Q: The target is a bacterial acylphosphatase: MQVRAQIHGRVQGVFFRAWTQETAQRLGLKGWVRNCQDGSVELLAQGSKEVLEEFLQHCRQGPPAAQVSGVETEWVETGVDYVNFSVRY

The starting binder is a nanobody: EVQLVESGGGLVQPGGSLRLSCAASGFIDSLSPMAWYRQAPGKGRELVAGITRRGDAEYADSVKGRFTISRDNAKNTLYLQMNSLRPEDTAVYYCAAIALYSTPYFNLDAYWGQGTLVTVSS

This is the structural model for those sequences.
């Protein structure tokens, strides 16, 4: 399964992307994370639905000094496979 | 249980240098990002610098070129070398680490040290 998430709040300049990559890698998830021009963080993650739901709970908390105000998600099933979890710029 | 103990704070003149250390104890090999945060009186806690276990570092714009974060994974110690210190760098500096358990007891708690005071004044 795959989920796309848009994460709003005080989420840039707080180590969010690096924290997300490390968390996803520890959970065995594939995909990517990036900063958006509107100040949000966008990610795409692939894995089992159970692990993805757990990952999104961690994203709602975020790293220290992050202040997550909202997480918008879109769940899809896809045949496009990622081989790692990367930070996109 | 993880404990973080900061040291190296003190009084220094503008333009001076300090090196902060954060000794981590307990079982922290699952920790990935570690970071220094600071809090000046009457202000919120802000990121100063963060570093991954692989050594990828991120800095606040206000400290780029003056501060260097590093970690010694063998000693479980995080460092912050602070050069060209300015009065606006005066704050309590906190070490932080995120512990991830790879077992069914997954937990994203952040661990904080007690802080070390850095005062930059002439």
């Amino acid at each position: 399964m795959q989920v796309r998430a848009q994460i709003h709040g005080r989420v840039q300049g707080v180590f969010f992307r690096a924290w997300t990559q490390e968390t996803a890698q520890r959970l065995g998830l594939k995909g990517w994370v990036r900063n958006c021009q509107d100040g949000s963080v966008e990610l795409l993650a692939q894995g089992s639905k159970e692990v993805l739901e757990e990952f999104l709970q961690h994203c709602r908390q975020g790293p220290p000094a992050a202040q997550v105000s909202g997480v918008e998600t879109e769940w899809v099933e896809t045949g496009v496979d990622y081989v790692n979890f990367s930070v996109r710029y | 249980e993880v404990q973080l103990v900061e040291s190296g704070g003190g009084l220094v003149q503008p333009g001076g240098s300090l090196r902060l250390s954060c000794a981590a104890s307990g079982f922290i090999d699952s920790l990935s990002p570690m970071a220094w945060y600071r809090q000046a009186p009457g202000k919120g806690r802000e990121l100063v610098a963060g570093i991954t276990r692989r050594g990828d570092a991120e800095y606040a714009d206000s400290v780029k070129g003056r501060f260097t974060i590093s970690r010694d994974n063998a000693k479980n110690t995080l460092y912050l070398q602070m050069n060209s210190l300015r009065p606006e760098d005066t704050a309590v500096y906190y070490c932080a680490a995120i512990a991830l358990y790879s077992t069914p007891y997954f937990n994203l708690d952040a661990y904080w040290g007690q802080g070390t005071l850095v005062t930059v004044s002439s």

A: Every structure and change in binding described here is computed, not measured.

Q: Numbering sequentially along each chain, the first round changes binder Ala110 to Tyr in the CDR3 loop. The alanine only grazes target Pro64. Does this leave binding unchanged?

A: Yes, predicted binding is about the same, so the starting design remains the parent for the next edit. Tyrosine rests on target Pro64 and hydrogen-bonds to Trp19 and the Gly62 backbone. However, binder Ile98 and Leu108 lose contact with target Pro64 and Trp19 respectively, perhaps cancelling the gain.

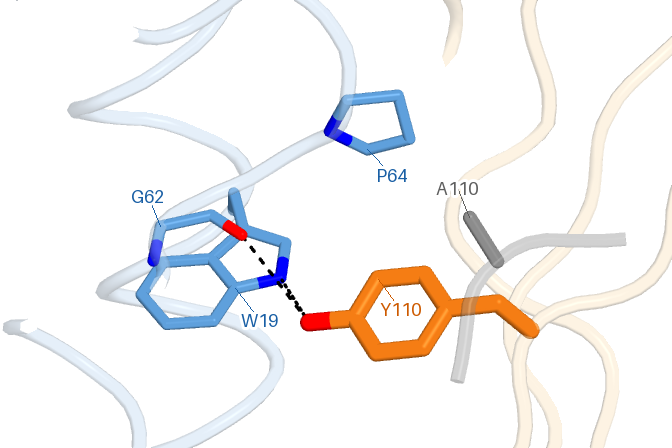
Ala110 to Tyr, with the old side chain gray, the new one orange, and target Trp19, Gly62 and Pro64 blue. Throughout, dashed lines are the polar contacts of just the one model drawn; a bond that most other predictions lack is treated as absent in the text.

Q: Binder Ser30 has no lasting target contact, while Glu58 lies against target Phe15. Is binding preserved, improved or reduced following Ser30 to Ala and Glu58 to Leu?

A: Reduced, in the prediction, so the parent stays. No reliable bound structure emerges, and neither edit can be singled out.

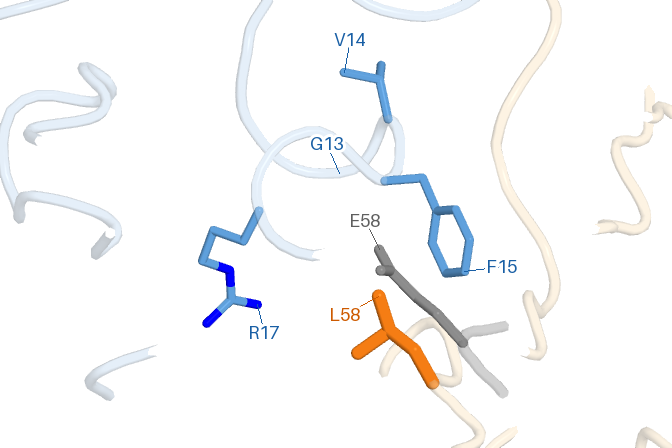
Glu58 to Leu, with target Gly13, Val14, Phe15 and Arg17.

Q: Binder Arg54 forms a salt bridge with target Glu22 and a hydrogen bond with Gln25. Good or bad for binding: Arg54 to Tyr, again with Glu58 to Leu beside target Phe15?

A: Bad for predicted binding, and both are dropped. The pose is uncertain, though Glu58 to Leu, shared by both setbacks, is a suspect.

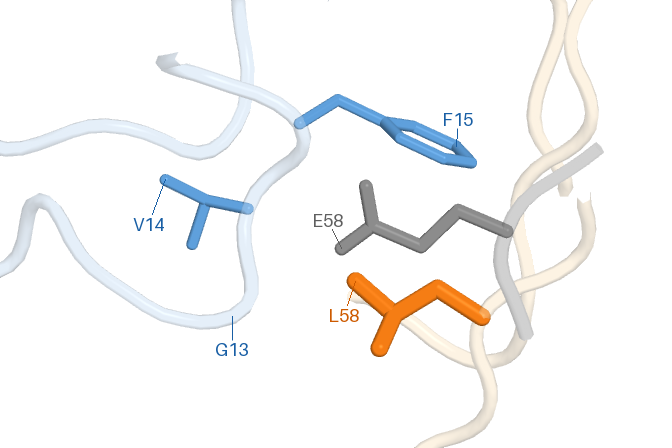
Glu58 to Leu, with target Gly13, Val14 and Phe15.

Q: In CDR3, binder Phe106 touches target Glu54 and His58. Does Phe106 to Lys leave binding unchanged?

A: Yes, roughly unchanged as modelled, and the parent stays. Lysine finds no persistent partner, suggesting that the ring contributes little in this parent.

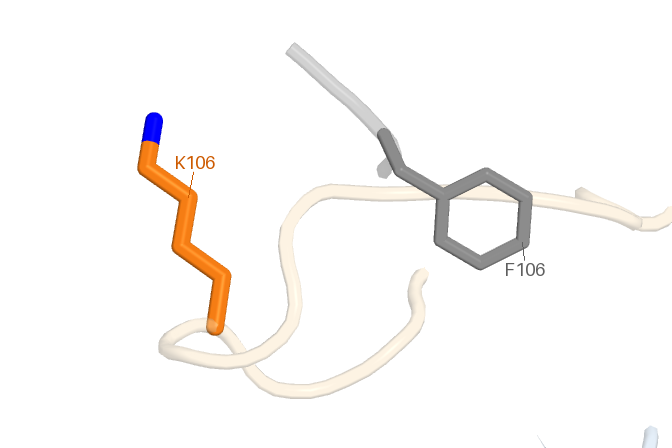
Phe106 to Lys, with the old binder overlaid on the new pose and no target residue near enough to draw.

Q: In CDR2, binder Thr52 meets target Glu22, and binder Glu58 meets target Phe15. Is binding preserved, improved or reduced following Thr52 to Ile and Glu58 to Phe?

A: Predicted binding is reduced, so neither is kept. There is no dependable pose to interpret, but another pair with a hydrophobic residue at 58 has fared poorly.

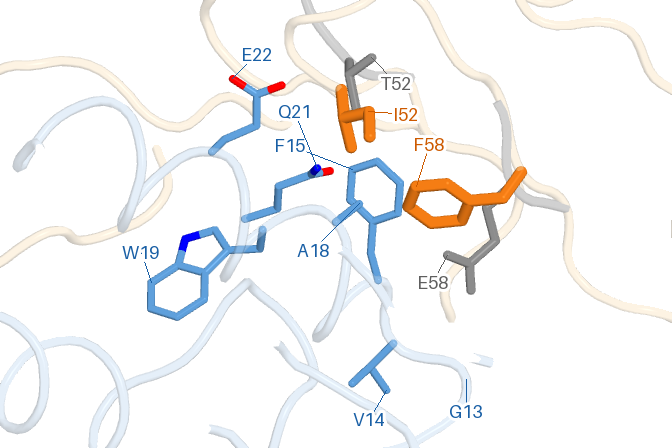
Thr52 to Ile and Glu58 to Phe, overlaid on the parent's pose, with target residues including Phe15, Ala18, Trp19 and Glu22.

Q: Binder Pro33, in CDR1, sits against target Phe15 and Glu22. Good or bad: Pro33 to Leu, plus Ala110 to Tyr at the edge of target Pro64?

A: Good, with a large predicted gain, and this becomes the parent. Leucine keeps proline's partners and adds target Trp19. Tyrosine lies along target Gln61, Pro63 and Pro64 and hydrogen-bonds to the Gly62 backbone, while binder Leu100 gains a backbone hydrogen bond to target Arg26. Since tyrosine alone is neutral, leucine's reach across the aromatic patch probably drives the gain, possibly in cooperation with it.

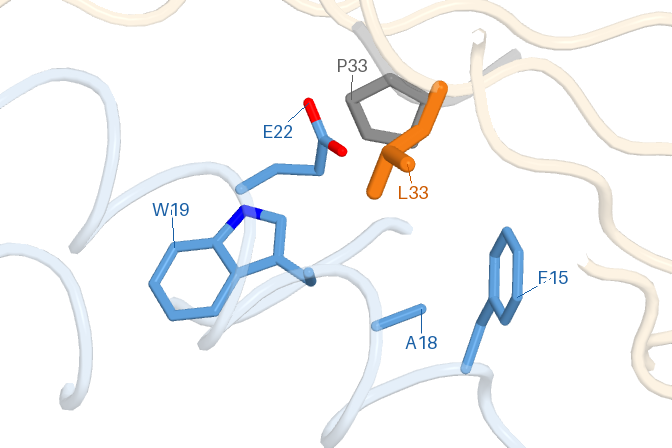
Pro33 to Leu, with target Phe15, Ala18, Trp19 and Glu22.

Q: Binder Phe106 now touches target Thr23, Arg26, Leu27, Glu54 and His58. Does Phe106 to Tyr leave binding unchanged?

A: No, predicted binding goes down, and phenylalanine stays. Tyrosine retains target Leu27 and Glu54 and makes a backbone hydrogen bond to His58, but loses Thr23 and Arg26. Its hydroxyl may fit poorly between these helices.

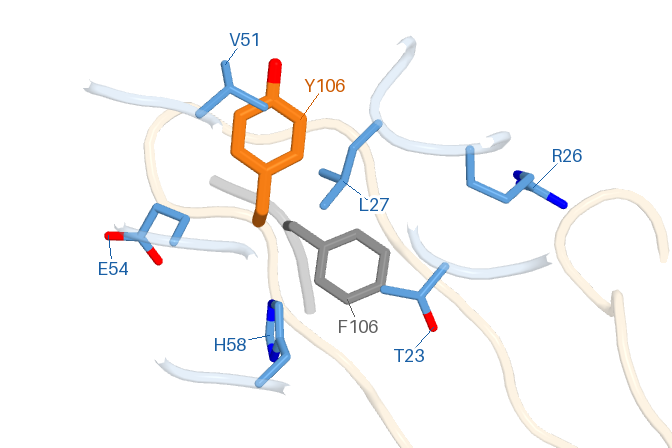
Phe106 to Tyr, with target Thr23, Arg26, Leu27, Val51, Glu54 and His58.

Q: Binder Leu100, in CDR3, contacts target Glu22 and Arg26. Is binding preserved, improved or reduced following Leu100 to Phe?

A: Improved, by prediction, and the edit joins the parent. The ring keeps both partners and adds target Thr23, although the backbone hydrogen bond to Arg26 goes. A broader side chain plausibly covers this helix better.

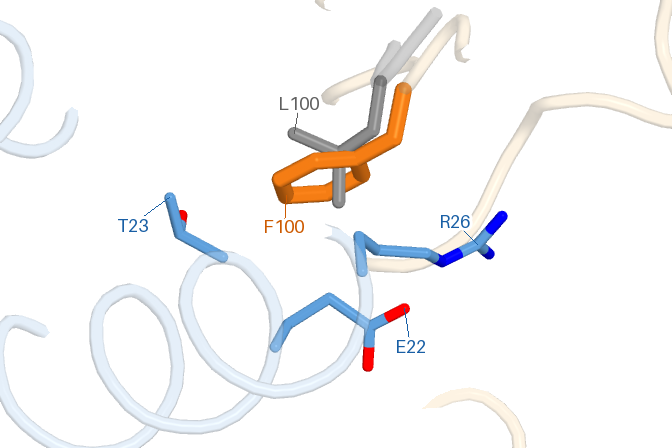
Leu100 to Phe, with target Glu22, Thr23 and Arg26.

Q: In the same loop, binder Leu108 leans on target Trp19 and His58. Good or bad: Leu108 to Ile?

A: Good for computed binding, and it is carried forward. Its partners are the same. Elsewhere, binder Ser32 gains a hydrogen bond to target Arg26, while binder Ile98 and Tyr110 let go of target Pro64 and Pro63 respectively. Branching nearer the backbone may reseat the loop, but the contacts offer no clear explanation.

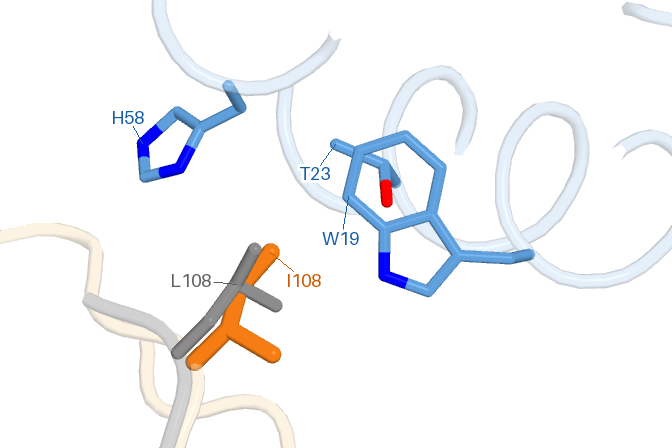
Leu108 to Ile, with target Trp19, Thr23 and His58.

Q: Binder Tyr105, also in CDR3, has no stable target contact. Does Tyr105 to Lys leave binding unchanged?

A: Yes, the prediction is about level, and the parent stands. Lysine also stays clear of the target, which probably explains the tolerance.

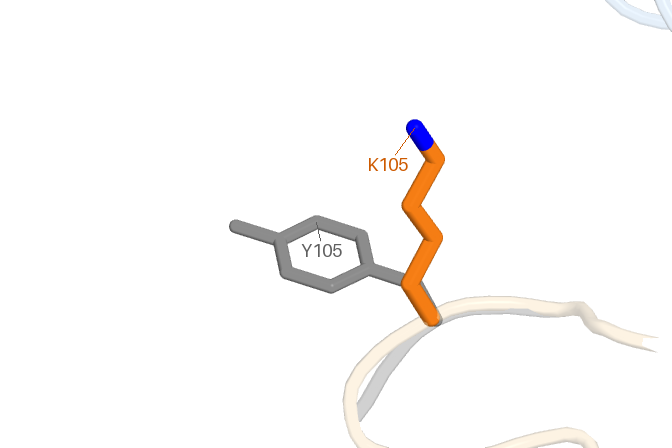
Tyr105 to Lys, with no target residue near enough to draw.

Q: Binder Leu31 in CDR1 and Ala99 in CDR3 also lack steady target partners. Is binding preserved, improved or reduced following Leu31 to Ile and Ala99 to Ile?

A: Improved, as modelled, and both enter the parent. Neither engages the target, yet binder Leu33 trades target Trp19 for Ala18, binder Phe100 reaches target Trp19, and binder Ser102 meets target Arg26. Binder Ser32 loses its hydrogen bond to target Glu22, and binder Ile98 leaves target Trp19. Either edit, or both, may act by reshaping the loops.

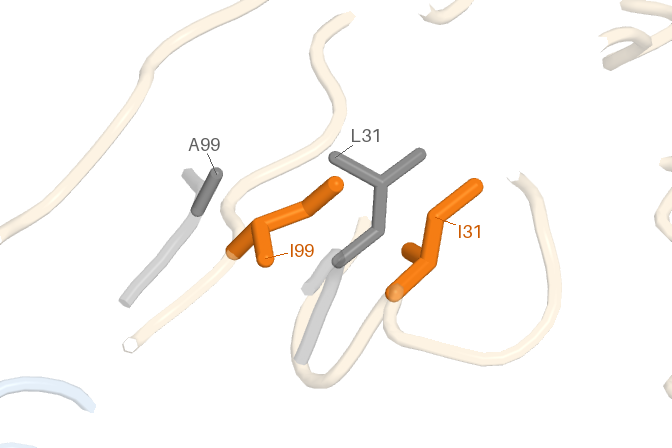
Leu31 to Ile and Ala99 to Ile, with no target residue near enough to draw.

Q: Binder Ser102 touches target Arg26, and binder Phe106 touches target Thr23, Arg26, Leu27 and His58. Good or bad: Ser102 to Leu with Phe106 to Leu?

A: Neither good nor bad in the prediction, so the parent stays. Leu102 merely brushes target Arg26 and Leu27. Leu106 holds target Thr23, Leu27 and His58, and its backbone hydrogen-bonds to Glu54 and His58, perhaps compensating for the missing ring.

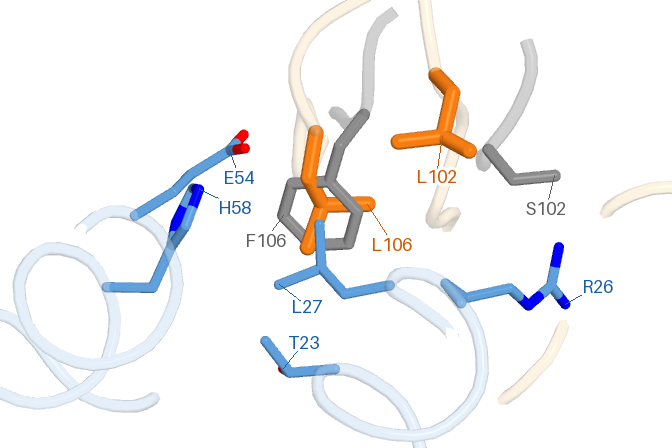
Ser102 to Leu and Phe106 to Leu, with target Thr23, Arg26, Leu27, Glu54 and His58.

Q: Binder Glu58 now rests on target Phe15, hydrogen-bonds to its backbone and forms a salt bridge with target Arg17. Does Glu58 to Arg, with Phe106 to Tyr between the target's helices, leave binding unchanged?

A: No, predicted binding goes down sharply, and both are discarded. Arginine still touches target Phe15 and hydrogen-bonds to Tyr89, but the backbone bond and salt bridge vanish. Tyr106 contacts only target Leu27 and Glu54. A positive charge near target Arg17 probably hurts, though the tyrosine is already unfavorable alone.

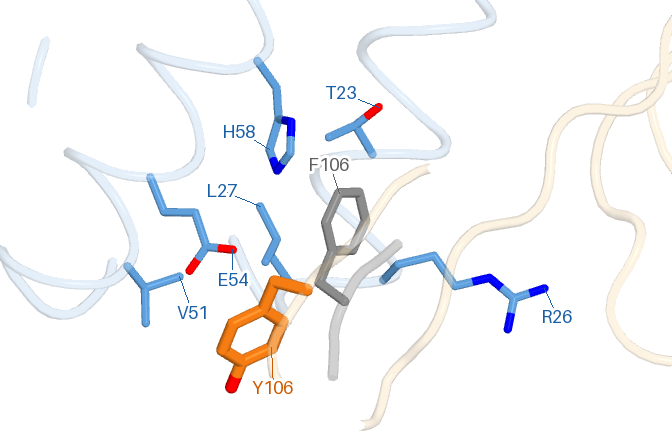
Phe106 to Tyr, with target Thr23, Arg26, Leu27, Val51, Glu54 and His58.

Q: Binder Tyr110 hydrogen-bonds to target Trp19 and covers Pro64, while binder Ser102 meets target Arg26. Is binding preserved, improved or reduced following Ser102 to Thr and Tyr110 to Arg?

A: Greatly reduced, as computed, so the parent stays. The complex is too uncertain to read contacts from. Arginine may be a poor substitute for a ring against proline, but this round does not separate the edits.

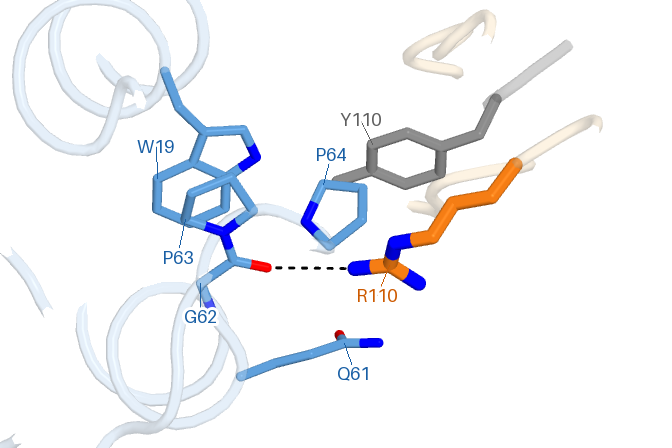
Tyr110 to Arg, with target Trp19, Gln61, Gly62, Pro63 and Pro64.

Q: Binder Phe100 spans target Trp19, Glu22, Thr23 and Arg26, and binder Phe106 continues toward target Leu27 and His58. Good or bad: Phe100 to Met with Phe106 to Met?

A: Very bad for predicted binding, and neither is kept. The methionines reach all the same residues, though position 100 loses its backbone hydrogen bond to target Arg26. Contacts hardly explain so large a drop; flexible chains may pack less snugly than rigid rings.

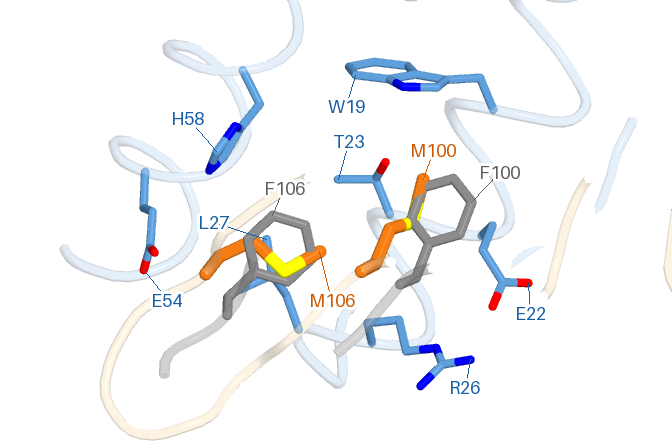
Phe100 to Met and Phe106 to Met, with target residues including Trp19, Thr23, Arg26 and His58.

Q: Binder Glu58 engages target Phe15 and Arg17, and binder Tyr110 engages target Trp19 and Pro64. Do Glu58 to Asp and Tyr110 to Val leave binding unchanged?

A: No, modelled binding goes down, and the parent remains. Aspartate keeps the packing and salt bridge but loses the hydrogen bond to the target's Phe15 backbone. Valine touches target Pro64 but cannot hydrogen-bond to Trp19. Either lost bond could matter.

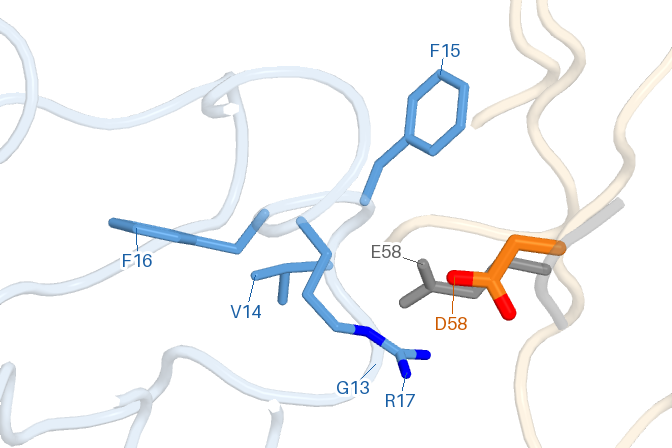
Glu58 to Asp, with target Gly13, Val14, Phe15, Phe16 and Arg17.

Q: Binder Ile31 has no regular target contact, while Phe106 lies on target Thr23, Arg26, Leu27 and His58. Is binding preserved, improved or reduced following Ile31 to Leu and Phe106 to Leu?

A: Reduced, in the prediction, so both are dropped. Leu31 stays off the target, and Leu106 touches target Thr23, Arg26 and Leu27, with backbone hydrogen bonds to Glu54 and His58. Binder Leu33 shifts from target Ala18 and Glu22 to Trp19. Because Leu106 is tolerated alongside Leu102, this hints that Ile31 helps position CDR1, without isolating it.

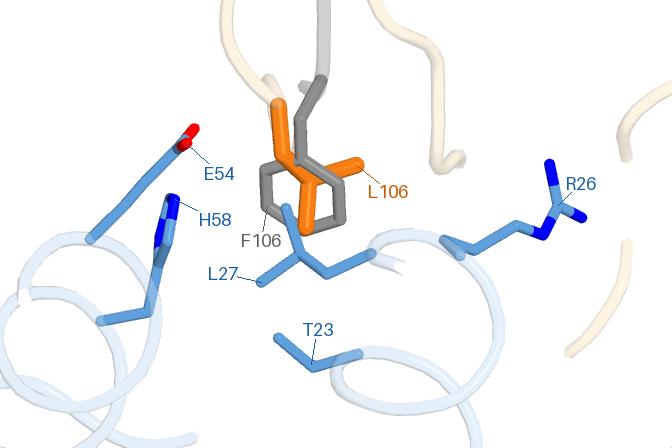
Phe106 to Leu, with target Thr23, Arg26, Leu27, Glu54 and His58.

Q: Which design is best overall?

A: The one carrying Leu31 to Ile, Pro33 to Leu, Ala99 to Ile, Leu100 to Phe, Leu108 to Ile and Ala110 to Tyr. Its interface is confidently modelled, and it is predicted to bind far better than the start.

Its sequence is: EVQLVESGGGLVQPGGSLRLSCAASGFIDSISLMAWYRQAPGKGRELVAGITRRGDAEYADSVKGRFTISRDNAKNTLYLQMNSLRPEDTAVYYCAAIIFYSTPYFNIDYYWGQGTLVTVSS

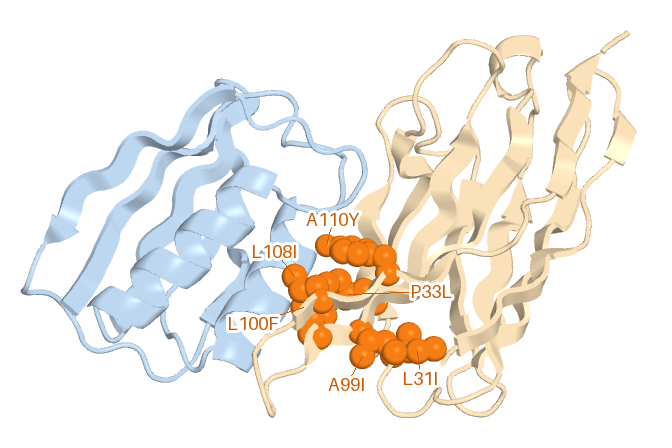
The final complex, with the target pale blue, the binder pale orange and side chains that differ from the start as orange spheres.

Q: What does this target want from a binder?

A: The predictions favor well-shaped hydrophobic side chains along its helices: binder Leu33 on target Phe15, Ala18 and Glu22, binder Phe100 and Ile108 on target Trp19, and binder Phe106 between target Thr23, Leu27 and His58. The binder's framework covers the target's loops, with Leu47 on target Val14 and Phe15, and binder Tyr37 and Trp112 on target Pro64, though those positions are untested.

They also favor polar groups with enough reach: binder Glu58 to target Arg17 and the Phe15 backbone, and binder Tyr110 to target Trp19, its ring against Pro64. The binder's Ile31 and Ile99, as a pair, appear to help indirectly.

Tyrosine at binder position 106 is disfavored. On the less certain evidence of paired edits, the predictions also argue against hydrophobic, positive or shorter residues at 58, arginine or valine at 110, and methionines in place of both rings at 100 and 106.